# Tuning an antibody Fv against a gp53-like domain

An isoleucine on one of the target's loops stands out at this site, because both antibody chains close around it. The target is a gp53-like domain-containing protein from Phascolarctobacterium faecium, possibly just one domain of it. Every structure and outcome here is computed, with no affinity measurement behind it.

Target sequence: MVYKQWGYGNSESTQTFPIKFTNSVIGIYGSKRAINYEYTFAATSITNTNFFMSTRNAEGNSRVIACNWLAIGQ

Starting Fv: VH: QVQLRESGPGLVKPSQTLSLTCTVSGDSITSREYYWNWIRQRPGRGLEWIGYIDNRGLSNYNPSLRSRIAISLETAKNQLSLRLSSVSAADTAIYYCARLTFYRIGGRTYGALEFWGQGTLVTVSS VL: DIQMTQSPSSLSASVGDRVTITCRASHNIKKYLNWYQQKPGKAPKLLIYAGSSLQSGVPSRFSGSGSRTDFTLTISSLQPEDFAAYYCQQLYDPPWTFGQGTRLEIK

In silico complex, binder last:
Amino acid sequence: MVYKQWGYGNSESTQTFPIKFTNSVIGIYGSKRAINYEYTFAATSITNTNFFMSTRNAEGNSRVIACNWLAIGQ
Amino acid sequence: QVQLRESGPGLVKPSQTLSLTCTVSGDSITSREYYWNWIRQRPGRGLEWIGYIDNRGLSNYNPSLRSRIAISLETAKNQLSLRLSSVSAADTAIYYCARLTFYRIGGRTYGALEFWGQGTLVTVSS
Amino acid sequence: DIQMTQSPSSLSASVGDRVTITCRASHNIKKYLNWYQQKPGKAPKLLIYAGSSLQSGVPSRFSGSGSRTDFTLTISSLQPEDFAAYYCQQLYDPPWTFGQGTRLEIK
Repeated sequence: MVYKQWGYGNSESTQTFPIKFTNSVIGIYGSKRAINYEYTFAATSITNTNFFMSTRNAEGNSRVIACNWLAIGQ
Repeated sequence: QVQLRESGPGLVKPSQTLSLTCTVSGDSITSREYYWNWIRQRPGRGLEWIGYIDNRGLSNYNPSLRSRIAISLETAKNQLSLRLSSVSAADTAIYYCARLTFYRIGGRTYGALEFWGQGTLVTVSS
Repeated sequence: DIQMTQSPSSLSASVGDRVTITCRASHNIKKYLNWYQQKPGKAPKLLIYAGSSLQSGVPSRFSGSGSRTDFTLTISSLQPEDFAAYYCQQLYDPPWTFGQGTRLEIK
């Protein structure tokens, strides 16, 4: 059974899913609420309970940015 | 038209917590995408950004003050607040609240502090 | 942190003069630069956003120019109500820093 879960939080930190996925995370997608658009959303260190939400520019520099995220999985 | 007004005690003793409230009229603090900011102006030091809280309650603070700051929304009263702990004479300033408005130009998003409160002086003294 | 340096720190001018105030950023901030006016005892007032965009209700004698690191506020014909302090502010990366200000006085 496929679930959709979502959140809002600061990047450069771990985001916790409201409900544990029992099998696998299919994908995590996000958009940032930022004035400066140069930073790219990424989800890393993905588990069935959480992921690390990252925003970095082309030089690899990071900034804390508020992001919306959507996780799809089983 | 949106208006902002700061309120709080004018005098705070050293080591105590400074607490300020910004009352917003003519607009809802949560219904639209704005950043609600605190800025201060210390004698002889110009303007310093303290931090913001967005319309959904997520905050971002100036690293120089981060360990001492809490900004929160009180949505029932359409207010935002600032708490600054462990104050000293260096925290004597005029404190302003201001609304950051987003501007979309040529596929980019810009921001500016479009509306400001009148400011409130806080003096830290024994 | 991105440092903003304004020049000059103060200047005297006469009504009708053309006045130029500059602001230099320590980093490339593209066009993420605002200008504010502050009269004594009052809060700052937004004049220019996004480097060169004029805020609604601001007289057309005010203009902003520049990009990347070097920015200019110009008042084409100074009026009595323009004697005030002026601040630039970057909104490229937090902390959103201001210039130290420029005080414009009547000559």

Numbering is sequential along each chain rather than by an antibody scheme. Antibody residues are marked heavy or light, and all others belong to the target. That isoleucine is I35, in a loop with R33 and E38, while Y8, G9, N10, A66 and N68 lie on strands. Each variant is compared with the reference, meaning the best design so far.

## Heavy L58Y + light Y32E

Heavy L58, in CDR-H2, lies against Y8, G9, N10 and A66, and light Y32 touches I35 and N36. If both changes are applied, predicted binding goes down sharply. No reliable pose emerges. Tyrosine may be too bulky for the strand surface, or glutamate unwelcome beside I35.

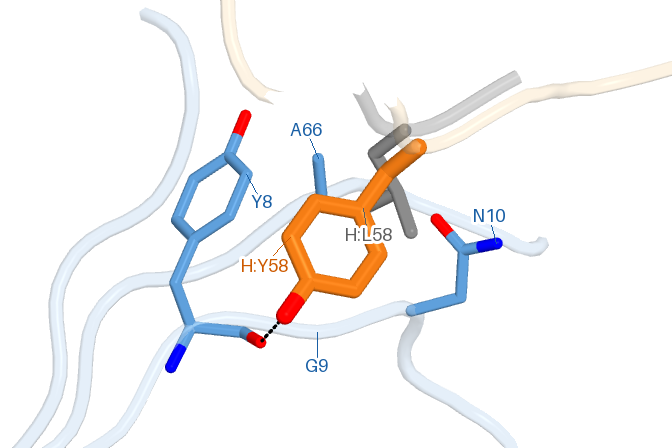
Heavy L58Y with target Y8, G9, N10 and A66, showing the old side chain in gray, the new one in orange and target residues in blue. These views use one predicted model apiece and draw its polar contacts as dashes; the description keeps to bonds found in a majority of the models.

## Heavy L58D + light K30Y

Heavy L58 covers the strands, while light K30 forms a salt bridge with E38. Were the binder to take on this pair, the expected result would be a large loss of binding. The pose is uncertain, but burying aspartate where leucine sat is a plausible cost.

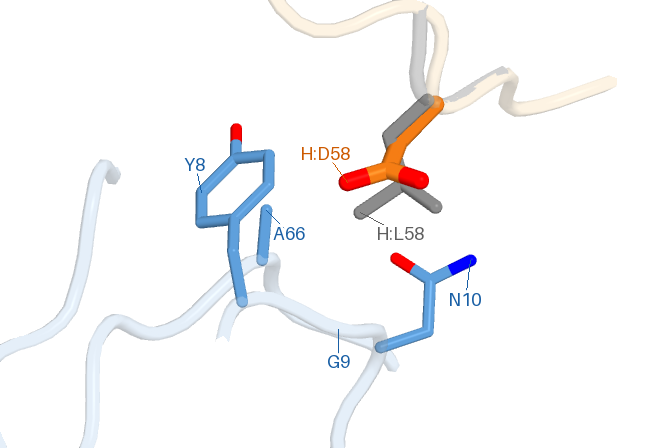
Heavy L58D, overlaid on the reference pose, with Y8, G9, N10 and A66.

## Heavy N55Y + R56A + T109W

Heavy N55 hydrogen-bonds to R33. Heavy R56 leans on Y8 and hydrogen-bonds to N68, despite the nearby positive charge of R33, and heavy T109 touches I35. Given these changes, predicted binding drops. There is no dependable pose, so lost hydrogen bonds and crowding at I35 are only candidate explanations.

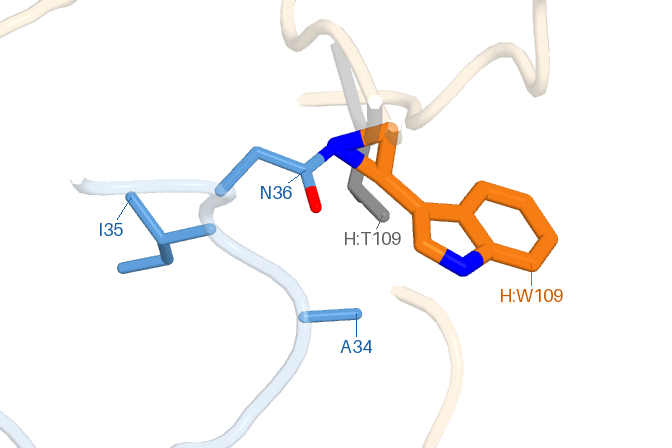
Heavy T109W with A34, I35 and N36.

## Heavy I29S + R56Y + L100E

Heavy I29 has no lasting target contact, heavy R56 engages Y8 and N68, and heavy L100 rests on I35. Following these changes, the Fv is predicted to bind much more weakly. The model cannot place it convincingly. A carboxylate against hydrophobic I35 is one suspect, and losing the arginine is another.

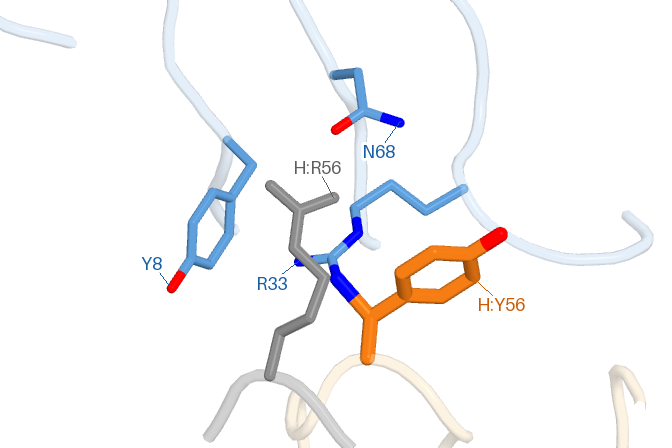
Heavy R56Y with Y8, R33 and N68.

## Heavy N55Y + R56V

These CDR-H2 neighbors supply hydrogen bonds, heavy N55 to R33 and heavy R56 to N68. Where both are replaced, computed affinity falls steeply. No clear pose remains. Valine cannot donate a side-chain hydrogen bond, and tyrosine may fit poorly in the asparagine's place.

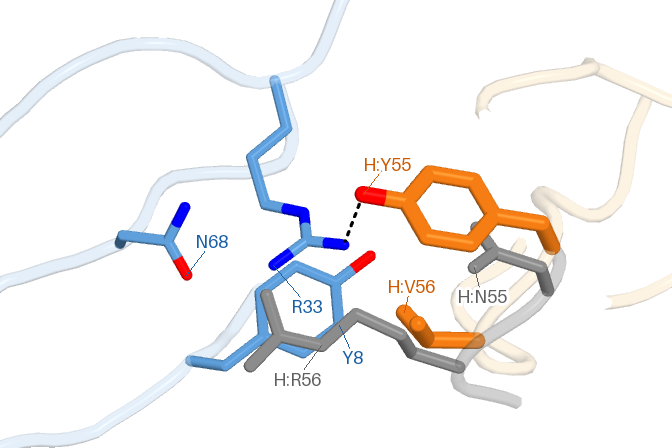
Heavy R56V + N55Y with Y8, R33 and N68.

## Heavy N55D + light Y92N

Heavy N55 hydrogen-bonds to R33. Light Y92, in CDR-L3, touches N36, bonds to it through its backbone, and also hydrogen-bonds to E38. Set against the reference, this variant's predicted binding is judged about equivalent, and it is not kept.

Heavy D55 now forms a salt bridge with R33, while the backbone of light N92 bonds to R63. The new interactions may simply offset the lost ones.

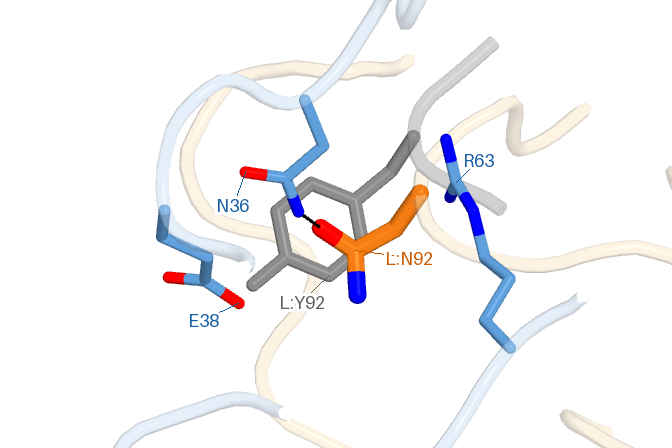
Light Y92N with N36, E38 and R63.

## Heavy Y35E + D54E + R108W

Heavy Y35 hydrogen-bonds to the R33 backbone, heavy D54 bonds to Y8 and pairs with the charge of R33, and heavy R108 grazes Y37. If these changes are applied, predicted binding stays about flat, so the reference stands.

Heavy E54 keeps both the Y8 bond and the salt bridge, suggesting that either acid can serve. Heavy E35 only brushes R33, and heavy W108 only brushes E38. Heavy T109 gains contact with A34 as light Y32 leaves I35.

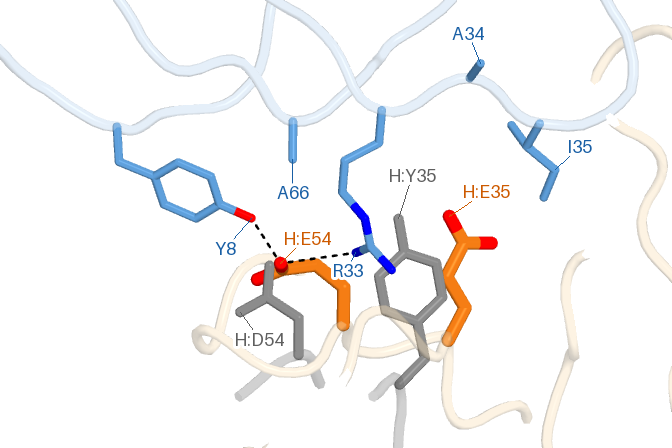
Heavy D54E + Y35E with Y8, R33, A34, I35 and A66.

## Heavy L58I + light L91Y

Heavy L58 sits on the strands, and light L91 hardly reaches I35. Were the binder to take on these changes, the predicted result would be a loss of binding. The pose is unresolved. Isoleucine branches closer to the backbone than leucine and may fit less well, though the added tyrosine could equally be responsible.

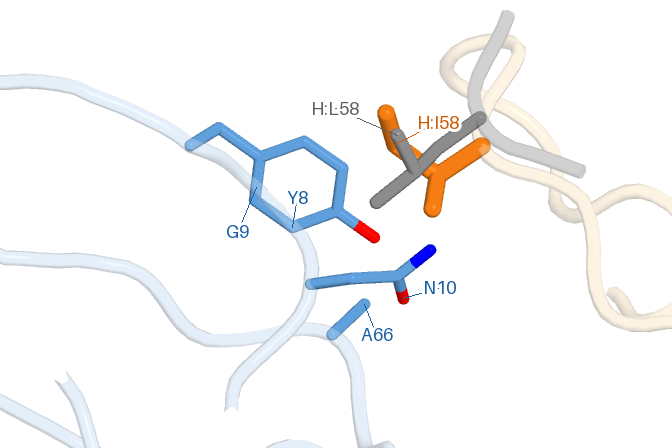
Heavy L58I with Y8, G9, N10 and A66.

## Heavy T109G + light Y92N + D93G

Heavy T109 touches I35, light Y92 engages N36 and E38, and light D93 forms a salt bridge with R63. Given these changes, predicted binding rises, and this variant becomes the reference.

Light N92 keeps the bonds to N36 and E38, and adds packing and a hydrogen bond with Y39. Both glycines make only faint contact. Heavy Y35 meets I35 as light Y32 leaves it, and heavy N60 touches V64 and bonds to its backbone. Smaller side chains may let the loops settle differently. Light Y92N appeared earlier without a net gain, so it cannot take the credit alone.

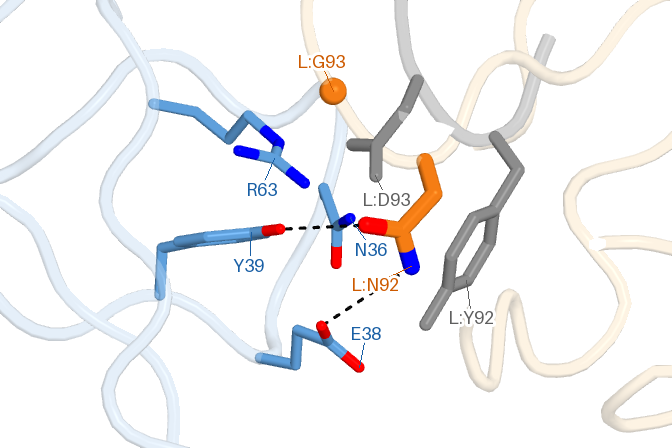
Light Y92N + D93G with N36, E38, Y39 and R63.

## Heavy R56M + G109F

Heavy R56 still engages Y8 and N68, while heavy G109 skims A34 and I35. Following these changes, the Fv is expected to bind far more weakly. No trustworthy pose forms. Methionine is long but lacks arginine's hydrogen-bond donors, and phenylalanine may crowd the target loop.

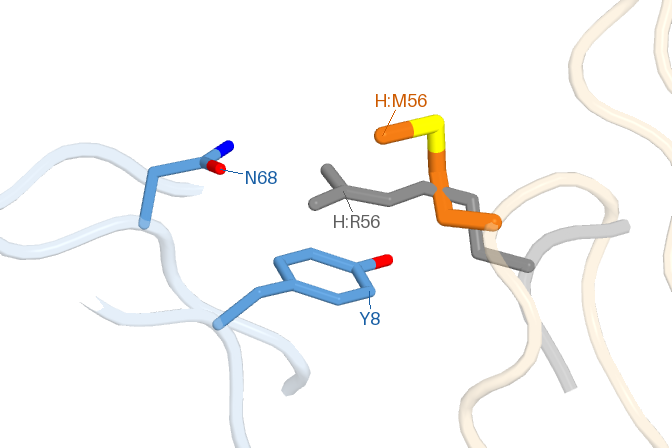
Heavy R56M with Y8 and N68.

## Heavy R56K + L58I

Heavy R56 and L58 both rest on Y8, with the arginine also bonded to N68. Where these conservative changes are made, predicted affinity falls a long way. The placement is uncertain. Charge and hydrophobicity are preserved, which suggests that shape matters at one or both positions.

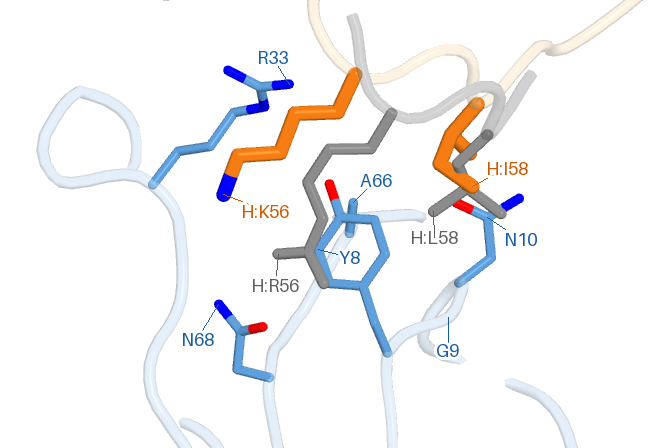
Heavy L58I + R56K with Y8, G9, N10, R33, A66 and N68.

## Heavy D54N + R104K + light K30E

Heavy D54 bonds to Y8 and pairs with R33, heavy R104 has no persistent contact, and light K30 pairs with E38. Compared with the reference, this variant's computed binding is judged far worse. It has no settled pose. Neutralizing the partner of R33 could hurt, as could placing an acid near E38.

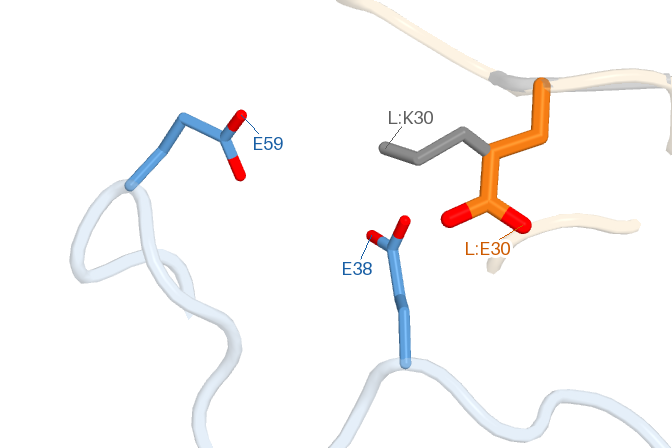
Light K30E, overlaid on the reference pose, with E38 and E59.

## Heavy R56V + light Y32L + L91E

Heavy R56 engages Y8 and N68, light Y32 touches N36, and light L91 grazes I35. If these changes are applied, predicted binding goes down.

This time the Fv docks in a shifted pose. Heavy V56 keeps Y8 but loses N68. Light L32 and E91 turn to R63, through packing and a salt bridge respectively, and the heavy G109 backbone bonds to it too. Heavy R108 trades Y37 for a salt bridge with E38, and heavy N60 releases V64. The new charge pairs apparently fail to repay those losses.

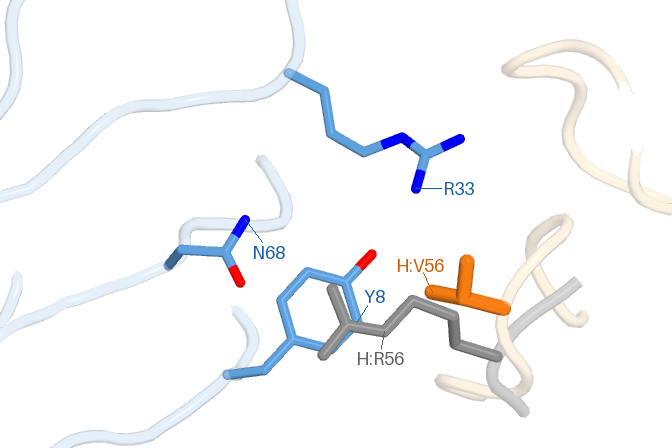
Heavy R56V with Y8, R33 and N68.

## Heavy Y35H + G109V + light N92Y

Heavy Y35 rests on I35, heavy G109 skims A34 and I35, and light N92 bonds to N36, E38 and Y39. Were the binder to take on this set, the modelled result would be a large loss of binding. No credible pose results. The changes partly undo the earlier trimming and may bring back crowding, while histidine offers I35 less hydrophobic surface.

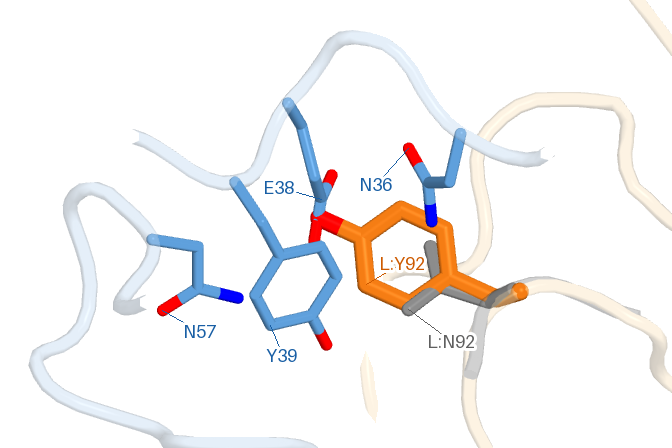
Light N92Y, overlaid on the reference pose, with N36, E38, Y39 and N57.

## Heavy N55L + R56M + F102W

Heavy N55 bonds to R33, heavy R56 engages Y8 and N68, and heavy F102, in CDR-H3, lies against I35. Given these changes, predicted binding drops sharply. The pose is again doubtful. Removing polar partners from CDR-H2 and enlarging the ring beside I35 could both contribute.

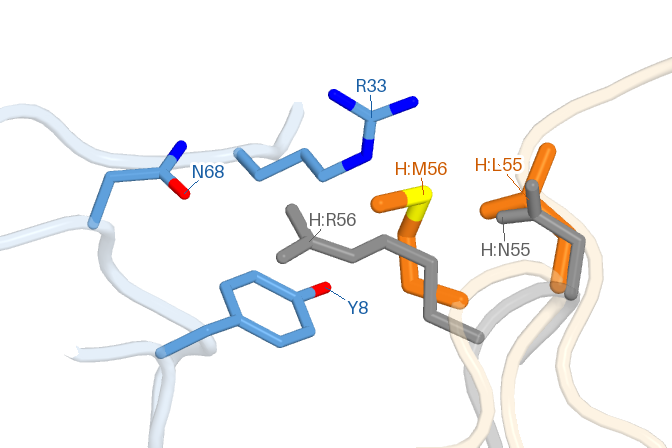
Heavy R56M + N55L with Y8, R33 and N68.

## Heavy F102I + light K30S

Heavy F102 contacts I35, and light K30 holds its salt bridge with E38. Following these changes, the Fv is predicted to bind much more strongly, and this variant becomes the reference.

Heavy I102 still meets I35, while light S30 scarcely reaches E38. Heavy R108 takes over that salt bridge, heavy G109 forms a backbone-to-backbone hydrogen bond with A34, and light N28 bonds to E59. Light Y32 and N92 let go of N36, and heavy N60 loses its packing on V64. The smaller residues may let CDR-H3 seat more snugly, but their separate contributions are unknown.

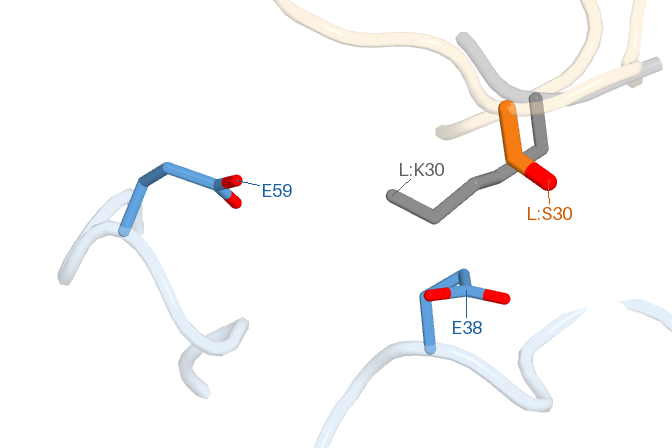
Light K30S with E38 and E59.

## Heavy R56Y + S59K + light N92Y

Heavy R56 engages Y8 and N68, the heavy S59 backbone bonds to N10, and light N92 touches and hydrogen-bonds to Y39. Where these changes are made, expected affinity falls heavily. With no firm pose the cause is open, though disturbing both the strand contacts and the Y39 contact is plausibly costly.

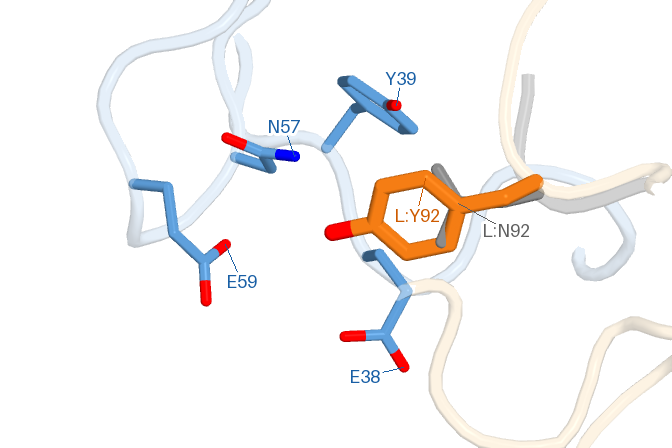
Light N92Y, overlaid on the reference pose, with E38, Y39, N57 and E59.

## Heavy R108G + light N92G

Heavy R108 lies against Y37 and pairs with E38, and light N92 holds Y39. Against the reference, this variant's predicted binding is judged much worse. No convincing pose survives. Glycine removes side chains that are now making contacts, and may loosen both loops as well.

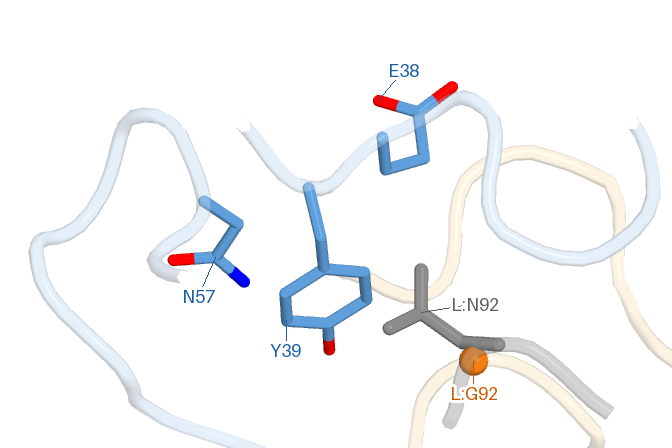
Light N92G, overlaid on the reference pose, with E38, Y39 and N57.

## What this target wants from a binder

The best design carries heavy F102I + T109G and light K30S + Y92N + D93G. Its predicted binding is far better than at the start, with moderate confidence in the modelled interface.

Final Fv: VH: QVQLRESGPGLVKPSQTLSLTCTVSGDSITSREYYWNWIRQRPGRGLEWIGYIDNRGLSNYNPSLRSRIAISLETAKNQLSLRLSSVSAADTAIYYCARLTIYRIGGRGYGALEFWGQGTLVTVSS VL: DIQMTQSPSSLSASVGDRVTITCRASHNISKYLNWYQQKPGKAPKLLIYAGSSLQSGVPSRFSGSGSRTDFTLTISSLQPEDFAAYYCQQLNGPPWTFGQGTRLEIK

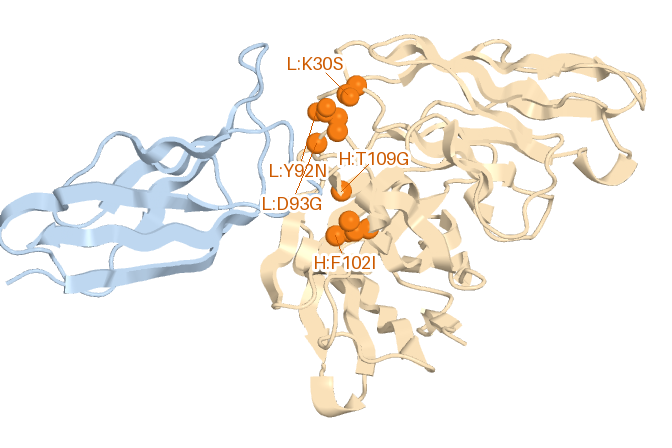
The final complex, with the target pale blue, the binder pale orange and side chains that differ from the start as orange spheres.

On the strands, the predictions favor leucine at heavy 58 and arginine at heavy 56, reaching Y8 and N68. Every variant replacing either fares worse, though always alongside other changes. R33 suits acidic and polar partners: heavy E33, an acid at heavy 54, and asparagine or aspartate at heavy 55.

Around I35, the predictions favor hydrophobic contact from heavy Y35, heavy I102 and light W96, with glycine at heavy 109 bonding to A34. Further along, heavy R108 and light Y32 engage E38, and light N92 holds Y39. Small residues suit light 30 and 93, whose original salt bridges appear dispensable.

The predictions argue against bulk at heavy 109, large uncharged residues at heavy 55, an acid at heavy 100 beside I35, and stripping the side chains that hold E38 and Y39.